The target was a cytosolic protein from an Acidobacteriota bacterium.

Target sequence: MPSKGKRKLAQTEEYLSEQAQKALADRLARAEGHLRSIRQMVIDHRCADDILIQIAAVKAALNQTAAVLIDNEMRACVDTCMGGTADERLDRVTKALAAVLKSS

Starting minibinder sequence: MSFREFFREFLRRLLRRMGLLEGQEEKIEELARRMAEGADRVARGEEPEPVEFDFEMEALNALLQRAYRSFLRAVREKAQ

Modelled complex:
Amino acid sequence: MPSKGKRKLAQTEEYLSEQAQKALADRLARAEGHLRSIRQMVIDHRCADDILIQIAAVKAALNQTAAVLIDNEMRACVDTCMGGTADERLDRVTKALAAVLKSS
Amino acid sequence: MSFREFFREFLRRLLRRMGLLEGQEEKIEELARRMAEGADRVARGEEPEPVEFDFEMEALNALLQRAYRSFLRAVREKAQ
């Protein structure tokens, strides 16, 4: 049974500019299309070395997307460095960076 | 919080989550001091001194360098 959406997620949009949001979404859309192409290569019995090269390219694209997110998080940290929300942002950004490091 | 307090807590919390915090308090404090000095210089329109991260995990060092560079870039943009 599909759940009706909860509007509580609107709070997260306050921490990412419209420009950054669009850039991230566009990067993810390109990665999505690239993954679909890779899936088709598997279905078409393409050589494993060709497929591996494409997988590596998608990994690189996702790493670049993560880097853009890191850049935006560090910008937000500057804005809140002297503010009352710095403690919460520190928890969130360090949790995210640890996740990036652990997903080697 | 000050830049120094921010970087101290940033490093402490990240290292804790990675299980690398033990024995690092003096190193963290010195890094926080240097990173904060760089941020202060950039806020004044000056160039920061380089900061080297030499933890054993190379991926951590690279990530710290990127995060610090991004932070300084944002400080520079606010100072215009």

Every structure and every effect on binding described here came from a computer's assessment of the interface, and none was measured.

The first candidate carried E77A and K78Y, in helix 3 of the binder. E77 had formed a salt bridge with target R75, and K78 another with target D79. Against the target, this form was predicted to perform far worse than the parent sequence, here the starting design. It could not be placed reliably on the target, so losing the two charge pairs was only a plausible explanation.

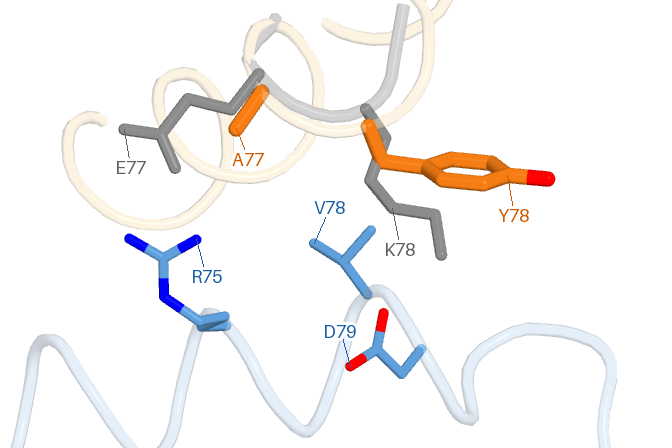
K78Y and E77A overlaid on the parent's pose, with old side chains in gray, new ones in orange, and target R75, V78 and D79 in blue. Dashes in these pictures mark polar contacts in a single prediction; the text counts only contacts that most of the models share.

Next came A67Y and S70K, also in helix 3. Both original residues lay against target M74, and S70 hydrogen-bonded to target D71. Modelled in complex, the variant seemed a far weaker binder than the parent sequence. The tyrosine reached target L97 and the lysine paired with target D71, but three other binder residues lost contacts, perhaps because the larger side chains crowded a close fit.

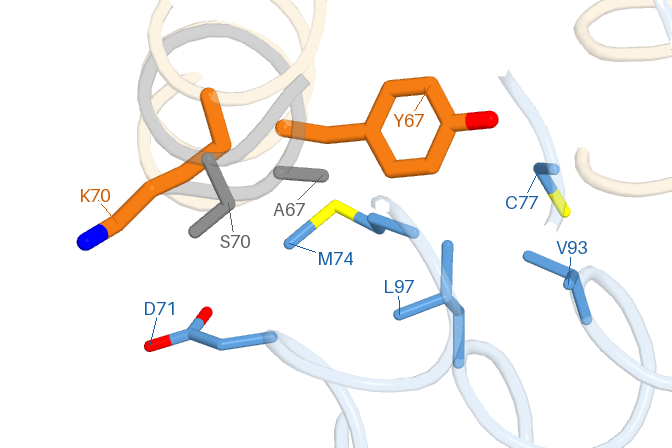
S70K and A67Y beside target D71, M74, C77, V93 and L97.

The third candidate combined S2E, M18F and A67L. Binder S2, in a loop, had no lasting contact; M18, in helix 1, touched target A98, L101 and K102; and binder A67 met target M74. With these mutations, predicted binding appeared diminished. The phenylalanine kept the methionine's partners and the leucine added target L97, but binder F6, L14 and R17 each lost a contact, suggesting that helix 1 sat less well.

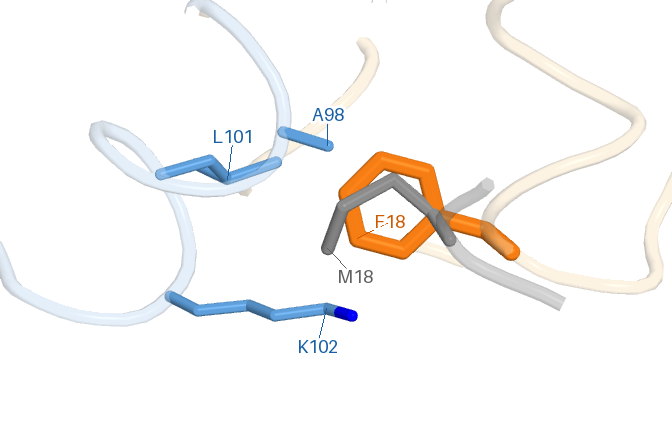
M18F with target A98, L101 and K102.

A67L was then joined by M57N and A59E. Binder A67 had touched target M74, while loop residue M57 rested on target L101 and A59, in helix 3, grazed it. The computed verdict was probable impairment. Although the leucine gained target I70 and L97 and the glutamate hydrogen-bonded to target S104, the asparagine held no steady contact. Uncovering the hydrophobic target L101 may have outweighed those gains.

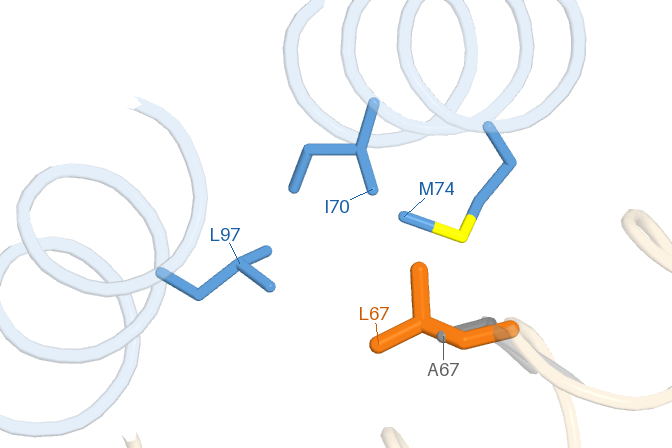
A67L with target I70, M74 and L97.

The fifth candidate carried R13Y, A67S and F71L. In helix 1, R13 had formed salt bridges with target D87 and D91; binder A67 and F71 shared target M74, with F71 also covering target C77 and V78. In silico, affinity declined relative to the parent sequence. The serine kept its partner, the leucine lost target C77, and the tyrosine packed without salt bridges. That missing charge was a reasonable suspect, even though binder R17 now paired with target D91.

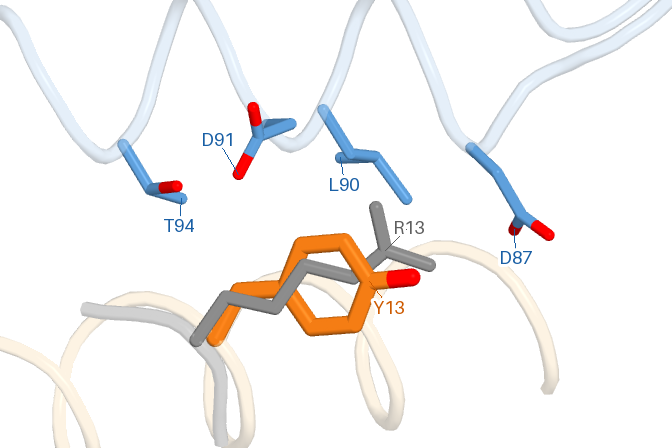
R13Y among target D87, L90, D91 and T94.

Then came M18F with A74F. Binder M18 had lain against target A98, L101 and K102, and A74, in helix 3, against target R75 and V78. This form was predicted to perform far worse than the parent sequence. F18 kept the same partners and F74 spread onto target D71 and M74, while binder F6 and F10 both lost target M74. The added bulk may have displaced existing packing.

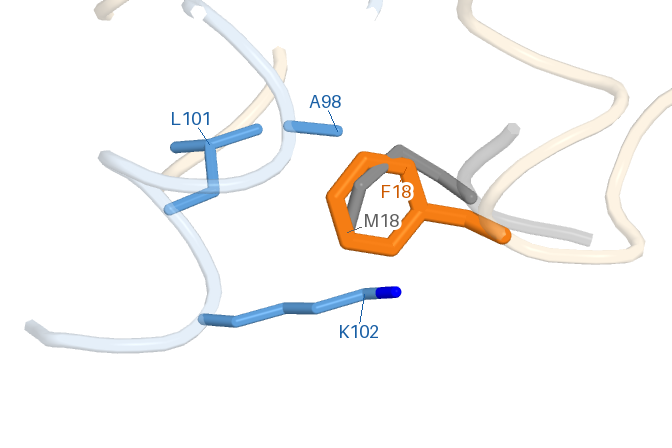
M18F against target A98, L101 and K102.

The seventh candidate changed helix 1 with F6W and L14S. F6 had touched target M74, C77, C81 and L90, and L14 target T94, L97 and A98. In the modelled complex, the variant seemed about as good a binder as the parent sequence, which was retained. Tryptophan kept the phenylalanine's partners, serine only brushed the target, and binder L63 gained target V100. Either both mutations were tolerated or their effects cancelled.

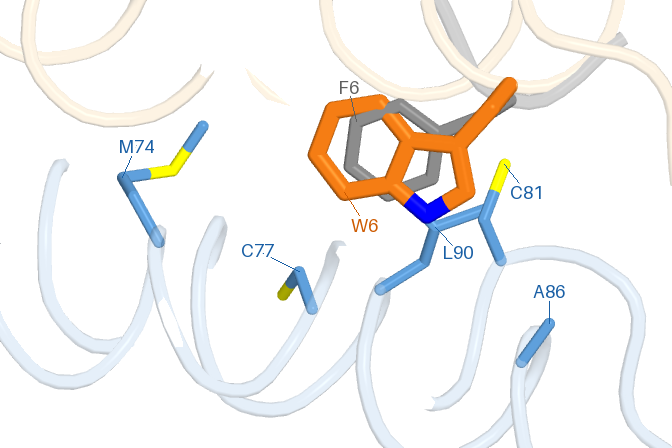
F6W with target M74, C77, C81, A86 and L90.

Back in helix 3, we come to R66Y and S70H. R66 had packed against target A67 and formed a salt bridge with target D71, to which binder S70 hydrogen-bonded. In their presence, predicted binding appeared diminished. Histidine kept that hydrogen bond and tyrosine bonded to the backbone of target A67. However, the salt bridge vanished and binder F6, F10 and F71 all lost target M74, either of which could have mattered.

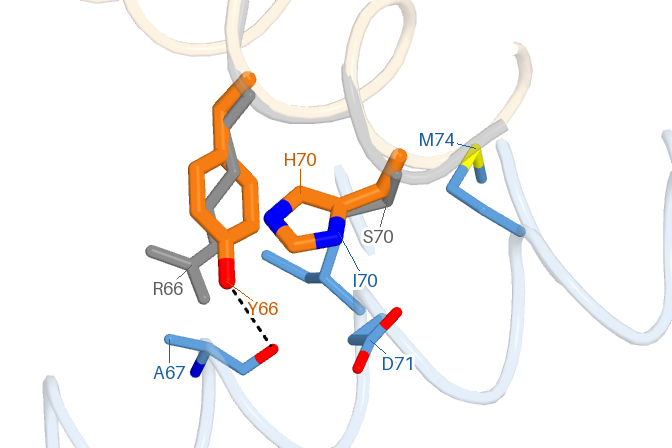
S70H and R66Y near target A67, I70, D71 and M74.

The ninth candidate carried F6E, L14Y and L63A. Binder F6 had covered the patch around target C77 and L90, L14 had touched target T94, L97 and A98, and L63, in helix 3, target L97 and L101. The prediction was probable impairment, and a large one. No dependable pose emerged. Putting a charge on a hydrophobic patch was a likely cost, though the other mutations could have contributed.

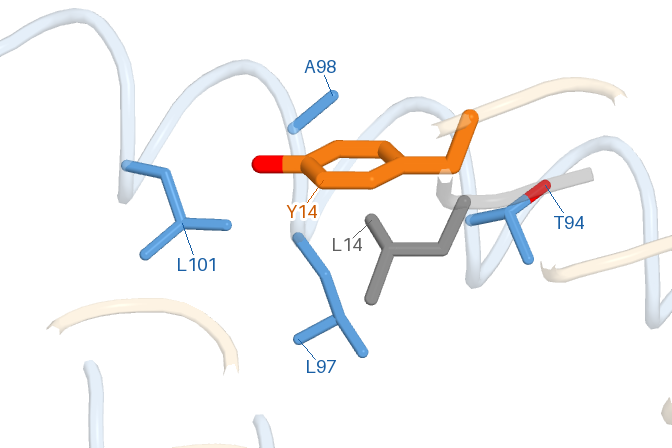
L14Y overlaid on the parent's pose, with target T94, L97, A98 and L101.

E9L, A59V and L60R followed. In helix 1, E9 had grazed target L90; in helix 3, A59 had grazed target L101 and L60 had packed against it. Computed affinity fell far below that of the parent sequence. The binding geometry was too uncertain to show why, although a charged arginine may have been a poor substitute for leucine at that spot.

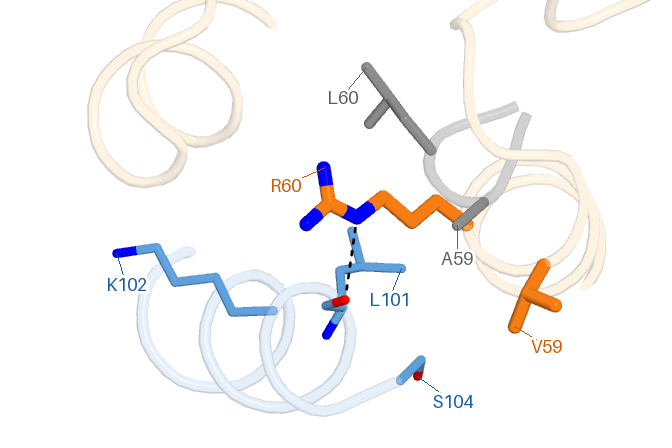
L60R and A59V with target L101, K102 and S104.

The next candidate paired A59R with F71S. Binder A59 had only skimmed target L101, whereas F71 had lain across target M74, C77 and V78. Against the target, this form was predicted to perform better, and it became the parent sequence. The arginine packed against target L101 and hydrogen-bonded to the backbone of target V100, L101 and S103. The serine made little contact, but binder F6 picked up target V78. Arginine suits the exposed carbonyls at a helix's end, which may explain the gain, though neither mutation was tested alone.

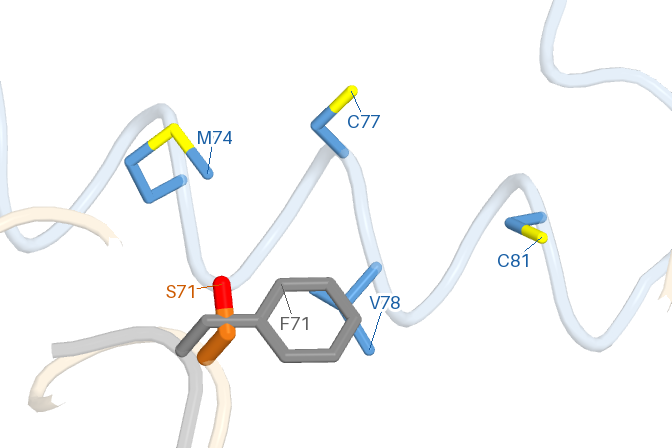
F71S with target M74, C77, V78 and C81.

On that new parent came M57D and S70G. Binder M57 had rested on target L101, and S70 had hydrogen-bonded to target D71. Modelled with the target, the variant seemed a weaker binder. The aspartate found no stable partner and the glycine lost the hydrogen bond. As with M57N, a polar side chain apparently could not replace methionine's packing, and glycine may also have loosened helix 3.

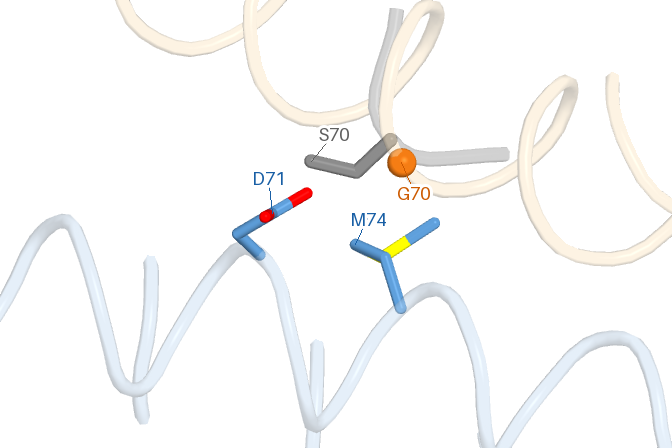
S70G beside target D71 and M74.

The thirteenth candidate carried R59E and A67L. Binder R59 had held the target backbone around L101, and binder A67 had touched target M74. With this pair, predicted binding appeared reduced. The leucine again added target L97, but the glutamate merely brushed target L101 and S104. A carboxylate cannot donate hydrogen bonds to backbone carbonyls, which probably contributed.

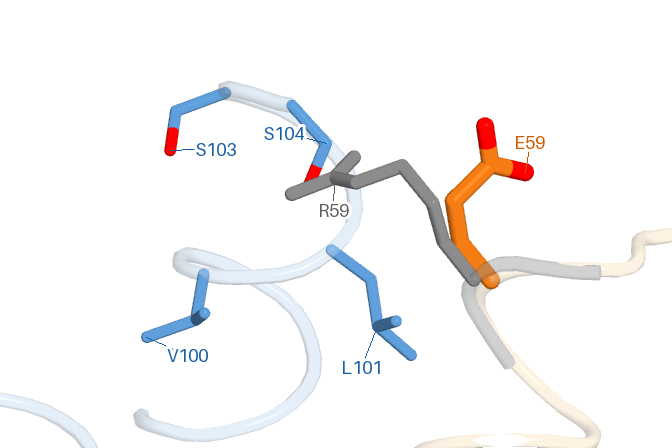
R59E with target V100, L101, S103 and S104.

Next were F6V, A67Y and E77W. Binder F6 had spanned target M74, C77, V78, C81 and L90, binder A67 had met target M74, and E77 now only grazed target R75. The computed call was probable impairment. Valine retained only target C81, tyrosine gained no partner, and tryptophan made no lasting contact. Valine was probably too small to cover the patch.

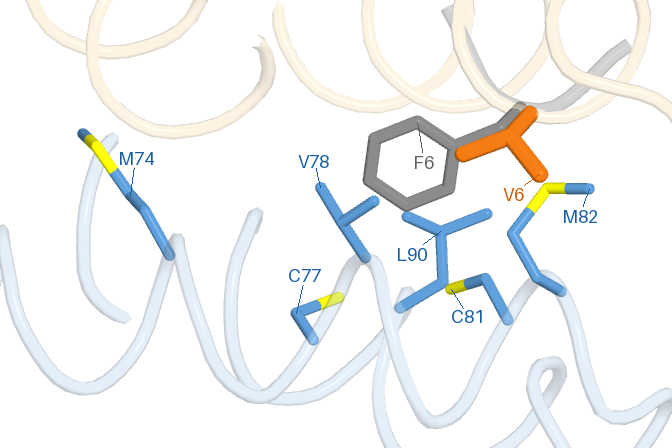
F6V among target M74, C77, V78, C81, M82 and L90.

The fifteenth candidate put F10G and L14N into helix 1. F10 had touched target M74, L90, T94 and L97, and L14 target T94, L97 and A98. In silico, affinity declined steeply relative to the parent sequence, and no trustworthy pose was found. Removing hydrophobic side chains from successive turns plausibly stripped the binding face, and glycine could have destabilized the helix.

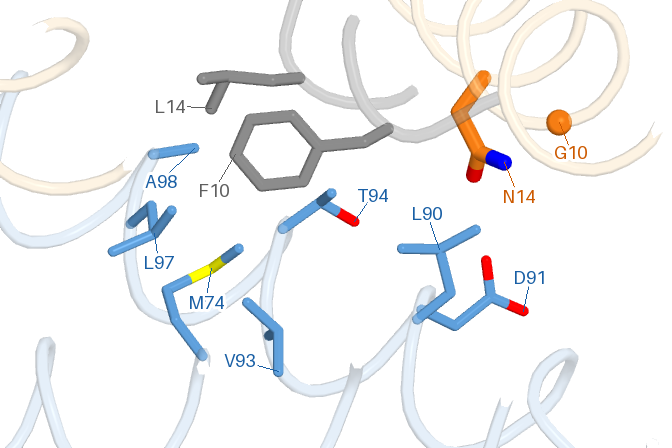
L14N and F10G overlaid on the parent's pose, with target M74, L90, D91, V93, T94, L97 and A98.

Then came M1F, F10L and M18I. Binder M1, in the opening loop, had packed against target C81 and shared a backbone hydrogen bond with it. F10 had covered target M74, L90, T94 and L97, and M18 target A98, L101 and K102. This form was predicted to outperform the parent sequence, and all three mutations were carried forward. F1 lay against target C81 and M82, L10 kept target M74 and L90, and I18 kept target A98 and L101. Binder R59 traded its bond to target S103 for one to S104, and binder L63 gained target V100. These hydrophobic replacements may have fitted better together, but the contacts did not single out a cause.

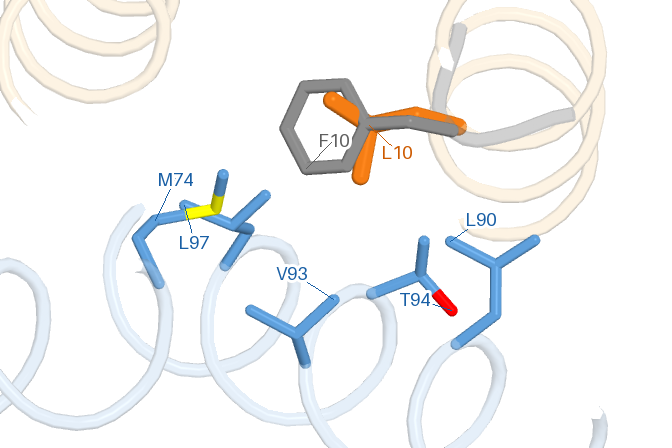
F10L with target M74, L90, V93, T94 and L97.

From this parent, the next candidate introduced S71Q and A74I. Binder S71 had lightly touched target M74 and V78, and A74 had sat against target R75 and V78. In the modelled complex, it seemed a far weaker binder. The glutamine remained marginal, the isoleucine exchanged target V78 for M74, and binder F3, L63 and A67 lost contacts. As with A74F, there may have been too little room.

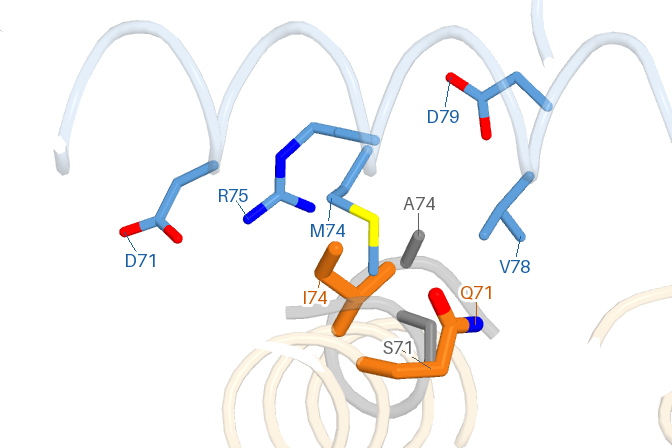
A74I and S71Q near target D71, M74, R75, V78 and D79.

Another candidate combined F6S, R13N and L14A. Binder F6 had covered target C77, V78, C81 and L90, R13 had paired with target D87 and D91, and L14 had met target L97 and A98. With these mutations, predicted binding appeared greatly diminished. The complex could not be modelled with confidence, presumably because helix 1 had given up both hydrophobic surface and charge pairing.

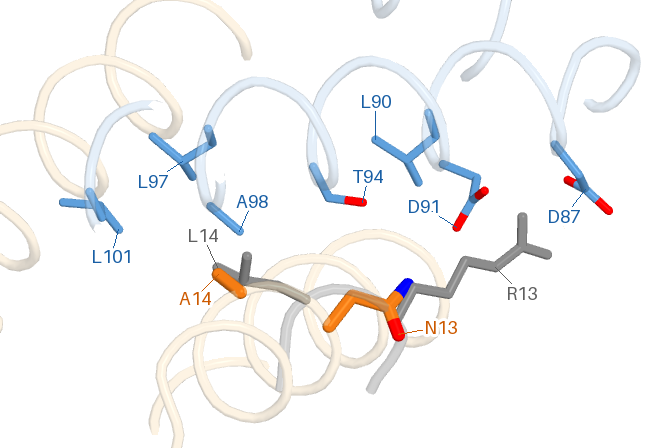
R13N and L14A with target D87, L90, D91, T94, L97, A98 and L101.

The nineteenth candidate carried R59E and S71F. Binder R59 had hydrogen-bonded to target V100, L101 and S104, while S71 had skimmed target M74 and V78. The prediction was probable impairment, by a wide margin. The glutamate lost those bonds, and the restored phenylalanine packed broadly while binder F1 lost target C81 and M82 and binder F6 lost target V78. Both R59E candidates had fallen behind, which pointed toward the arginine's importance without isolating it.

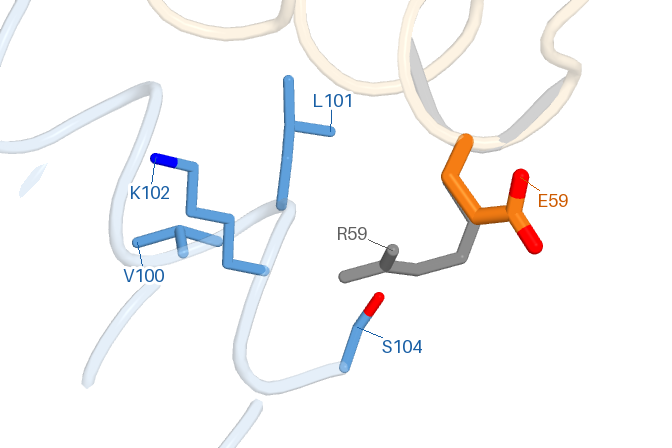
R59E beside target V100, L101, K102 and S104.

The best design overall was therefore the sixteenth candidate, carrying M1F, F10L, M18I, A59R and F71S. It was predicted to bind far better than the starting design, with a confidently modelled interface.

Final sequence: FSFREFFRELLRRLLRRIGLLEGQEEKIEELARRMAEGADRVARGEEPEPVEFDFEMERLNALLQRAYRSSLRAVREKAQ

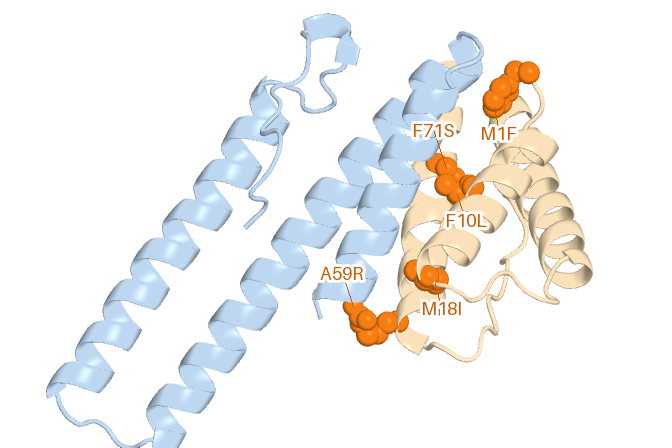
The whole final complex, with the target in pale blue, the binder in pale orange and side chains that differ from the start as orange spheres.

So what did this target want from a binder? The mutations always came in groups, so each lesson is an inference. The predictions favored a hydrophobic face over the target's surface from M74 to L101. On the binder, that meant phenylalanine at positions 1 and 3, a large aromatic at 6, aliphatic side chains at 10, 18 and 63, and methionine at 57. Binder L14 joined this face, although serine was tolerated there alongside F6W.

Around that face, the predictions favored specific polar partners: binder R13 for target D87 and D91, binder R66 for target D71, binder E77 for target R75, and binder R59 for the target backbone at V100 and L101. Where helix 3 passed target M74 and V78, they favored small residues, with alanine at binder positions 67 and 74 and serine at 70 and, alongside R59, at 71.

The changes to avoid, by these predictions, were extra bulk at binder positions 67, 70 and 74, phenylalanine at 18, small or charged residues at 6, polar residues at 57, glutamate at 59, and removal of the salt bridges. Larger side chains often gained contacts of their own while their neighbors lost others, and the predictions favored designs in which both contacting helices stayed well seated.